# Side-chain swaps in a nanobody against a methyltransferase domain protein

The target is a methyltransferase small domain-containing protein.

Target sequence: MSSTNRGTVRNADDYYVTPQTMIDTFLSHFLVEFSLPKDSVILDPSAGGCDKHEASYPAVLAQYGFNRVDSWDIREDSRAECKGIDFTNPNTIHPFSYDAVITNPPFKLADEFTYQALEMVREGGFVVMLQRLNWLGSQKRHAMWQELPLVAVFVHSKRPGFNPEKPNLTDSTEYAHFVFCKGAEPDARLFVI

Starting nanobody, numbered sequentially along the chain: EVQLVESGGGLVQPGGSLRLSCAASGFTISSYVMSWVRQAPGKGLEWIGRIYLSGFILYNPSLKSLVTISRDNSKNTLYLQMNSLRAEDTATYYCARTENPFVRGGNAFIIWGQGTTVTVSS

Predicted structure:
Amino acid sequence: MSSTNRGTVRNADDYYVTPQTMIDTFLSHFLVEFSLPKDSVILDPSAGGCDKHEASYPAVLAQYGFNRVDSWDIREDSRAECKGIDFTNPNTIHPFSYDAVITNPPFKLADEFTYQALEMVREGGFVVMLQRLNWLGSQKRHAMWQELPLVAVFVHSKRPGFNPEKPNLTDSTEYAHFVFCKGAEPDARLFVI
Amino acid sequence: EVQLVESGGGLVQPGGSLRLSCAASGFTISSYVMSWVRQAPGKGLEWIGRIYLSGFILYNPSLKSLVTISRDNSKNTLYLQMNSLRAEDTATYYCARTENPFVRGGNAFIIWGQGTTVTVSS
């Protein structure tokens, strides 16, 4: 799509890397509040990474002792174990196959990733999406928030920098890890971390 | 008072197409999770797909290439377009207002239509 890059500030190198410290902060708080046993089977369907950078969620999850982490990505040049996988394609759904799906989805696909991930986890399983806090504030998404089992929002006090080549350039907005639990009442708790 | 009425079934040759309709009365279909389900003779229920309040549609992966679900809110009607039909697609097709599979304490009562029968045969 030649017109999609109209001279704006677009990262053509696709160096979108979730900071490991942000994931560490989330996991240290999440695991206090929710039970996710160390033998859990976890999926990151947009694991990312490249020749220069690890897949962020799998790397930090391994540090926490989670050794059953599958990693997927649509990009062939990612660090994912399985590449070329479009998670929005319903052929990728393996219902009830995971205890958790934990990821930073592509910005424009967060809604689709959430519905797909909720199909893939077992009853009582977790879906965790890193997203801008204003994901909550859209009229477009009002119906989504009425029907999905949101149980926690972990708001990061520190704004992330997603371009590791420019470590001092942080994003312009606040981010949170949004936690859904399949089968739970949508009685979300708010945490500032 | 709440009713779902399927129509559009019938006899079709292999490779053919059909569009099924599900007219809802007594409630607004865009306010509920709606599903298509089928049951082949002597078999269990097979989920085809569902449409959420948000308009997001989730399909049974094994049927995705054969079906398209749509909703016309102005007619309070749910549709199932089926293409390239095979003998194994012979079934009674049901429209349903279903419990939200993601949330405990969703609507415990599931409302079914009467079904419409599709027969795929030479």

All structures and binding outcomes here are computed predictions rather than measurements.

## CDR2 and CDR3 around target Tyr115 and Glu147

Q: What does Ser54Asp, in the binder's CDR2, do?

A: Predicted affinity decreases. Ser54 hydrogen-bonds to target Tyr115 and Glu147 and rests against Met144. With Asp54, the nanobody docks differently and forms a salt bridge to target Arg68 instead. A negative charge beside Glu147 is probably repelled where a small hydroxyl fits. The starting sequence remains the working design.

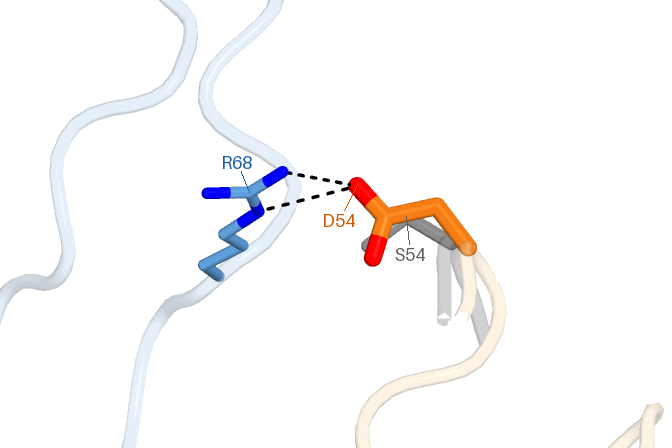
Ser54Asp near target Arg68, with the old binder laid onto the new pose, the old side chain gray, the new one orange and the target blue. Throughout, dashed lines are the polar contacts of just the one model drawn; the description keeps to bonds found in a majority of the models.

Q: What comes of adding a hydroxyl in CDR3 with Phe102Tyr?

A: The swap is predicted to be harmless but no real help, so the working design keeps Phe102. Either ring lies among target Tyr115, Leu118, Glu119, Leu148 and Pro149, with a main-chain hydrogen bond to Gly183. Tyrosine adds hydrogen bonds to target Glu119 and the backbone of Tyr115, which may only repay the cost of taking its hydroxyl out of water.

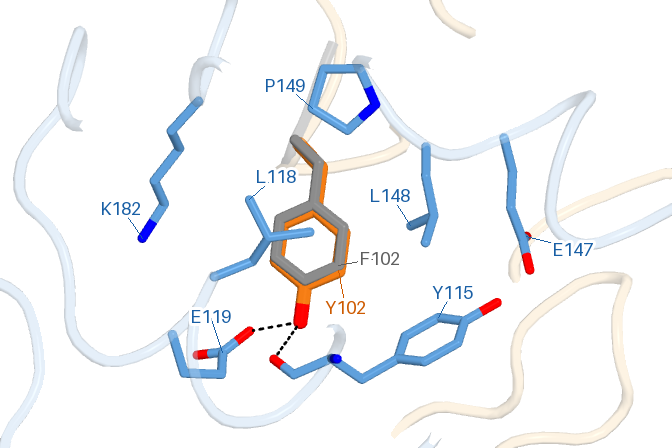
Phe102Tyr among target Tyr115, Leu118, Glu119, Leu148 and Pro149.

Q: How does Leu58Ile/Phe102Leu, spanning CDR2 and CDR3, fare?

A: The pair is predicted to improve binding and enters the working design. Ile58 keeps leucine's contact with target Glu119 but not Ile93. Leu102 retains target Leu118, Pro149 and the Gly183 backbone bond while giving up the ring's other partners, and binder Pro61 leaves target Pro90. These losses do not explain the gain, and neither swap can be credited alone.

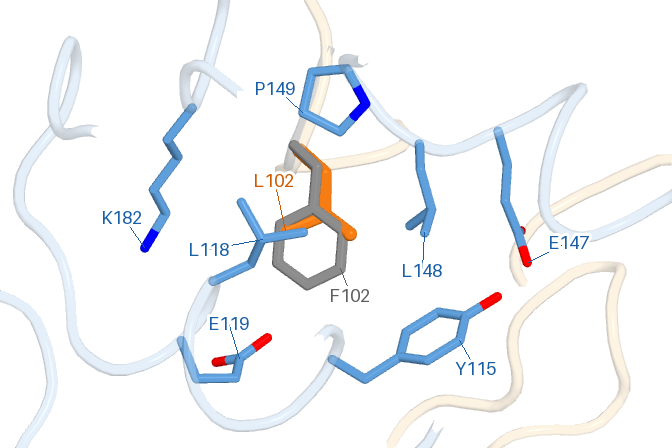
Phe102Leu with target Tyr115, Leu118, Glu119, Leu148 and Pro149.

Q: What is the effect of Asn100His in CDR3?

A: Predicted affinity increases greatly, and His100 is carried forward. Asn100 hydrogen-bonds to the backbone of target Glu147, whereas histidine finds no consistent partner. The pose shifts, however: binder framework residue Trp47 meets target Pro90 and makes a backbone hydrogen bond with Asn91, and binder Arg50 bonds to target Gln116. In exchange, binder Tyr52 and Leu53 lose packing against target Glu147, as does binder Ser54 against target Met144. The benefit may come from this reseating.

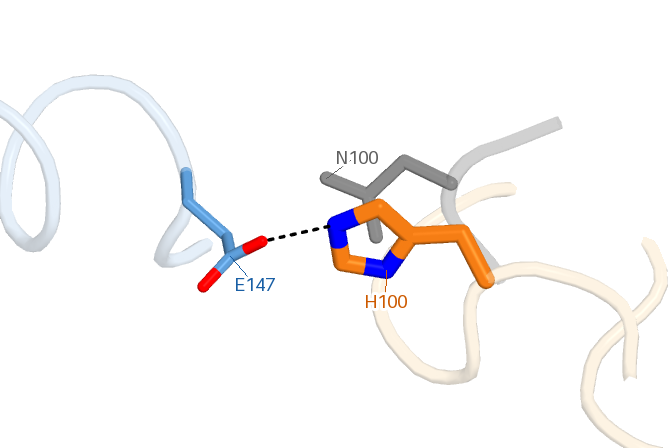
Asn100His beside target Glu147.

## The CDR2 aromatics and the CDR3 glycines

Q: What happens with Tyr52Ile in CDR2?

A: The predicted effect is strongly negative, so Tyr52 stays. Its ring lies against target Tyr115 and it hydrogen-bonds to Glu119. Isoleucine offers neither a flat face nor a hydroxyl, which may be why the variant cannot be placed reliably on the target.

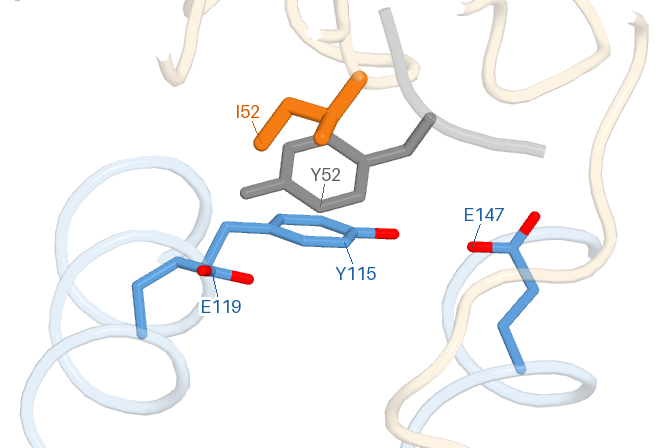
Tyr52Ile with target Tyr115, Glu119 and Glu147.

Q: How does the CDR3 trial Leu102Phe/Gly105Ile/Gly106Ser compare?

A: It is far inferior by the score and is set aside. In the working design, Leu102 touches target Tyr115, Leu118, Glu147 and Leu148. Phe102 trades Glu147 for Glu119, Pro149, Lys182 and the Gly183 backbone bond. Both glycines, though, make backbone hydrogen bonds to target Glu123 that their replacements lose. The pose shifts too, undoing the Trp47 and Arg50 contacts gained with His100. Glycine may allow a loop shape that larger residues resist, although the swaps are not separated.

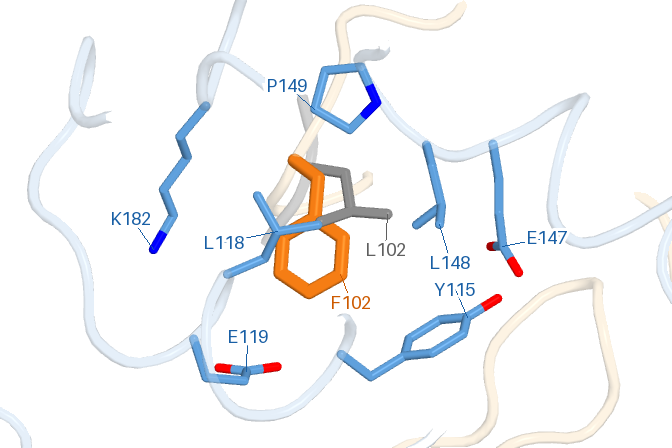
Leu102Phe among target Tyr115, Leu118, Glu119, Leu148, Pro149 and Lys182.

Q: And Phe56Thr, back in CDR2?

A: This is predicted to impair binding severely, and Phe56 is kept. The ring spans target Asp111, Glu112 and Tyr115 along a helix. Threonine reaches only Tyr115, albeit with a new hydrogen bond. Binder Ile58 also loses target Pro90, and binder Gly106 its bond to target Glu123. Covering the helix appears to matter more than adding a polar contact.

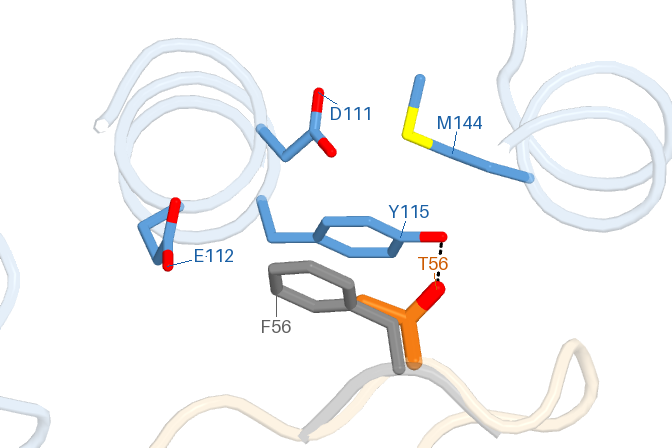
Phe56Thr against target Asp111, Glu112, Tyr115 and Met144.

## CDR2 along the target helix

Q: Where does Arg50Lys/Phe56Leu/Arg104Gly, across CDR2 and CDR3, stand?

A: It is inferior by the score, leaving the working design unchanged. Arg50 hydrogen-bonds to target Gln116 and leans on Glu119, whereas Lys50 makes just a salt bridge to Glu119. Leu56 holds target Asp111 and Tyr115 but loses Glu112. Position 104 only grazes target Glu123 and Gly183 either way. Some packing by binder Ser54, Ile58 and Asn60 also goes, and no single swap can be blamed.

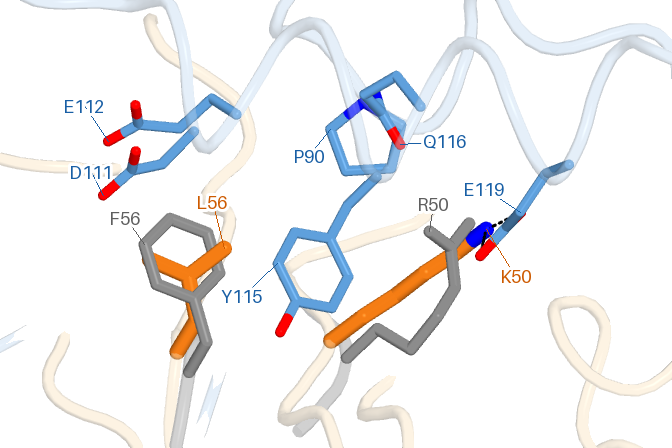
Arg50Lys/Phe56Leu with target Asp111, Glu112, Tyr115, Gln116 and Glu119.

Q: What does an amide in CDR2, Ile58Gln, bring?

A: Predicted affinity decreases sharply, so Ile58 remains. In the working design it nestles among target Pro90, Glu112, Tyr115 and Gln116. Glutamine exchanges all of that for a hydrogen bond to the backbone of target Thr88. The site seems to prefer a compact nonpolar group, which can pack against the carbon portions of even polar residues.

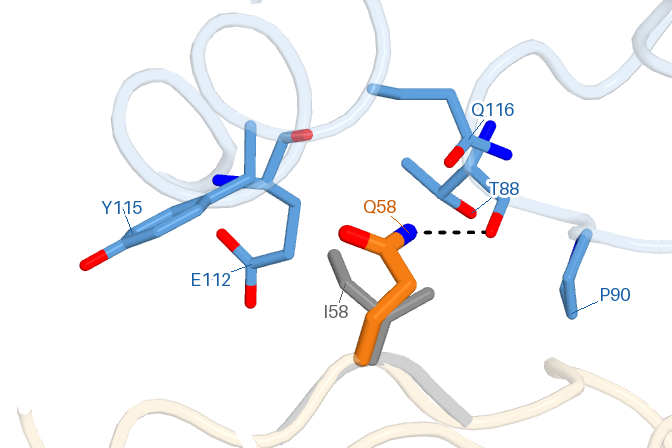
Ile58Gln with target Thr88, Pro90, Glu112, Tyr115 and Gln116.

Q: What about Arg50Asn on its own?

A: The swap is predicted to be very harmful and is dropped. Where Arg50 engages target Gln116 and Glu119, the variant has no trustworthy docking arrangement. Asparagine probably lacks both the reach and the positive charge suited to that spot.

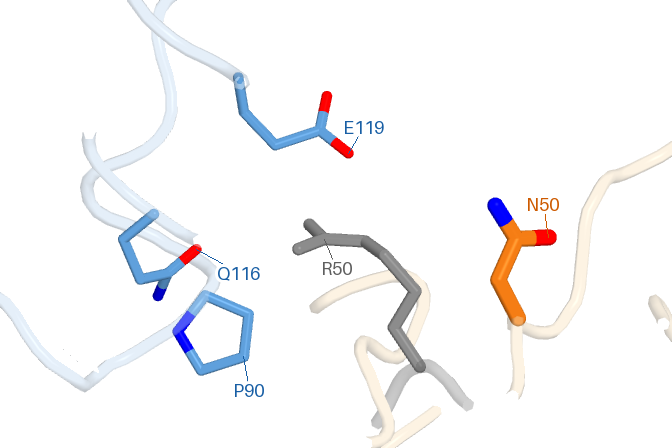
Arg50Asn near target Pro90, Gln116 and Glu119.

Q: How does Arg50Gln/Ile58Val turn out?

A: The predicted effect is strongly negative, and neither swap is kept. No dependable pose emerges, so new contacts cannot be read. Glutamine removes the charge beside target Glu119, while valine shortens the side chain lying between target Pro90 and Tyr115. Either could contribute, though the Arg50Asn trial casts suspicion on position 50.

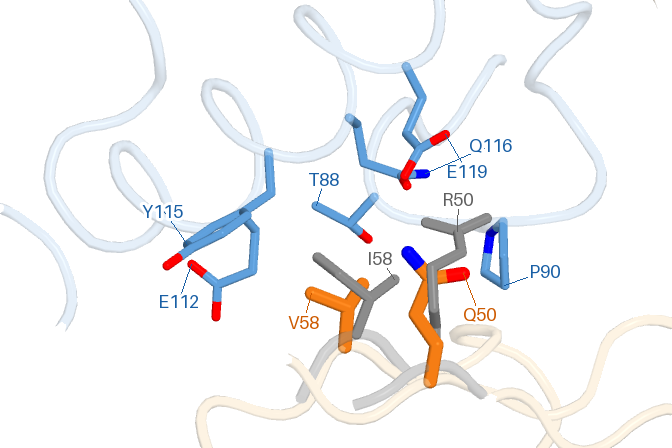
Arg50Gln/Ile58Val laid onto the earlier design's pose, with target Pro90, Tyr115, Gln116 and Glu119.

Q: What does Tyr52Leu do?

A: Predicted affinity decreases steeply, and the working design retains tyrosine. As with isoleucine, the binder's placement becomes uncertain. Since both aliphatic shapes fare poorly, hydrophobic bulk alone seems unable to replace a ring on target Tyr115 and a hydrogen bond to Glu119. The trials do not say which feature matters more.

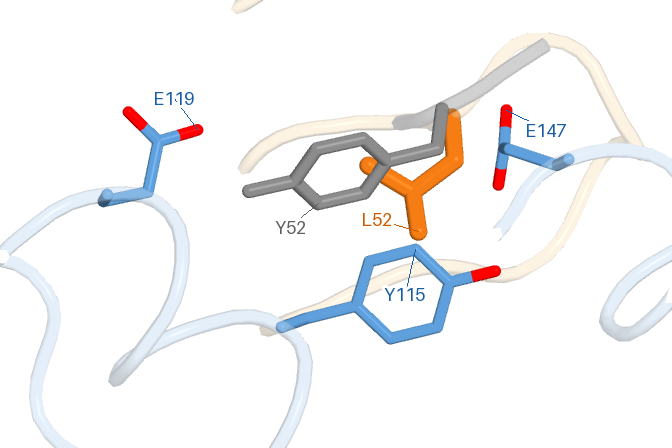
Tyr52Leu laid onto the earlier design's pose, with target Tyr115, Glu119 and Glu147.

Q: What follows from Phe56Ile/Arg104Lys?

A: The pair is predicted to impair binding and is not adopted. Ile56 touches target Tyr115 but misses Asp111 and Glu112, and binder Ile58 loses target Pro90. Lys104 gives up arginine's faint contact with target Glu123 and Gly183. The swaps are not isolated, but every smaller residue tried at 56 covers less of the helix.

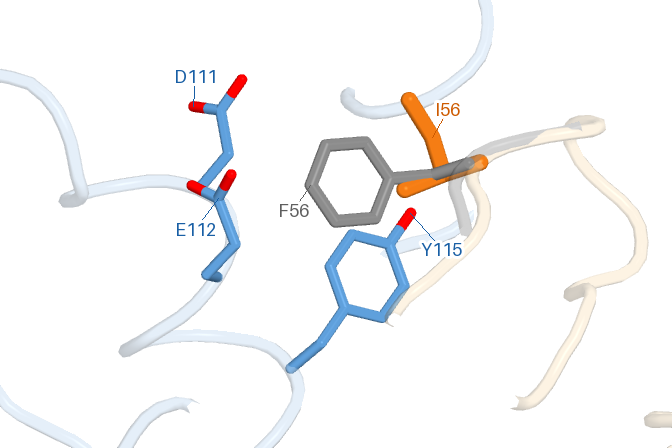
Phe56Ile against target Asp111, Glu112 and Tyr115.

## CDR3 and the target's loops

Q: How does Tyr59Phe/His100Arg/Arg104Leu, in CDR2 and CDR3, perform?

A: It is far inferior by the score, so the working design stands. Tyr59 brushes target Thr88 and Pro90, and Phe59 only Pro90. Arg100 skims target Gln146, where histidine has no stable partner, and position 104 moves its glancing contact from target Glu123 and Gly183 to Glu185. The pose shifts: binder residues 52 to 54 regain their earlier packing, but Trp47 loses target Pro90 and Asn91, and Arg50 loses target Gln116. This reversal suggests, without proving, that His100 supports the preferred seating.

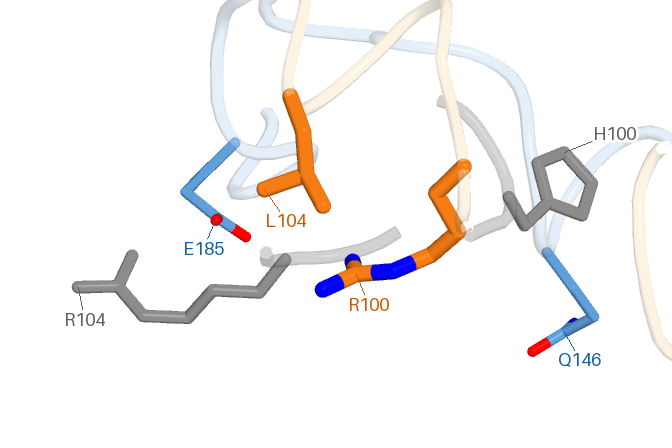
His100Arg/Arg104Leu near target Gln146 and Glu185, with the old binder laid onto the new pose.

Q: What is the result of Pro101Thr/Leu102Phe/Val103Thr in CDR3?

A: Predicted affinity increases, and this becomes the working design. Thr101 gives up proline's contact with target Glu119. Compared with leucine, Phe102 leaves target Glu147 but adds Glu119, Pro149 and the Gly183 backbone bond. Thr103 settles against target Pro149, whereas valine hardly reaches Gly183. Binder Tyr52 gains packing with target Glu119 and Glu147, and binder His100 with target Phe96. The credit belongs to the set, since Phe102 also appears in less favored combinations.

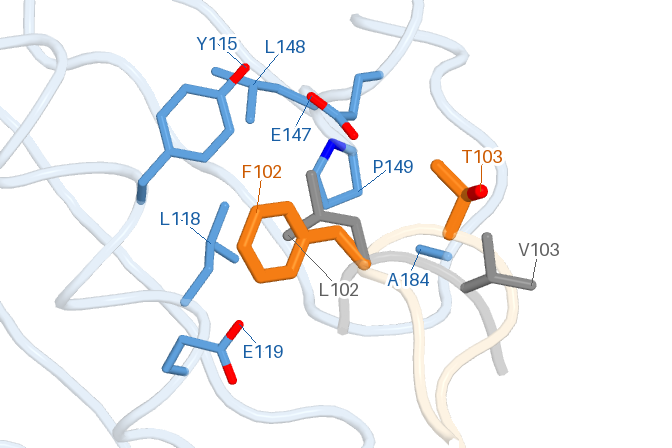
Leu102Phe/Val103Thr with target Tyr115, Leu118, Glu119, Leu148 and Pro149.

## The whole interface

The best design overall carries Leu58Ile/Asn100His/Pro101Thr/Val103Thr. Its interface is confidently modelled, and it is far superior to the start by the score.

Final sequence: EVQLVESGGGLVQPGGSLRLSCAASGFTISSYVMSWVRQAPGKGLEWIGRIYLSGFIIYNPSLKSLVTISRDNSKNTLYLQMNSLRAEDTATYYCARTEHTFTRGGNAFIIWGQGTTVTVSS

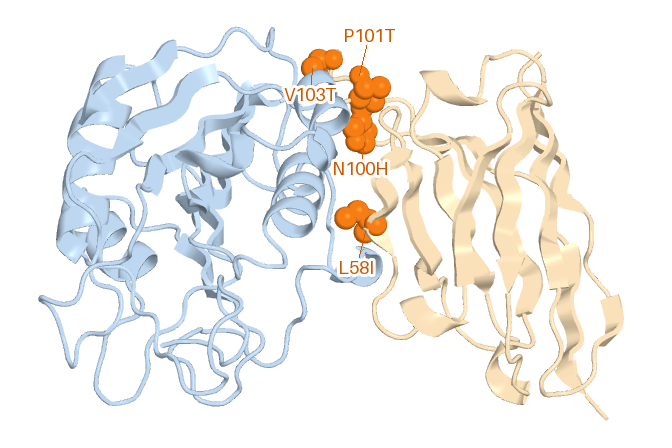
The final complex, with the target pale blue, the binder pale orange and side chains that differ from the start as orange spheres.

The predictions favor a binder that covers the target helix around Tyr115 and Glu119. In CDR2, that means long, positive Arg50, aromatic and hydrogen-bonding Tyr52, a small hydroxyl at 54 beside target Glu147, a broad ring at 56 and nonpolar Ile58. Framework Trp47 extends the interface to target Pro90.

In CDR3, they favor His100, which in the final design touches target Phe96 and hydrogen-bonds to Glu119. Position 102 suits a hydrophobic side chain against target Leu118 and Pro149, best as phenylalanine between threonines. The glycines at 105 and 106, near target Glu123, appear worth keeping.

They disfavor aspartate at binder position 54, aliphatic residues at 52, neutral amides at 50, and giving up broad packing at 56 or 58 in return for a hydrogen bond.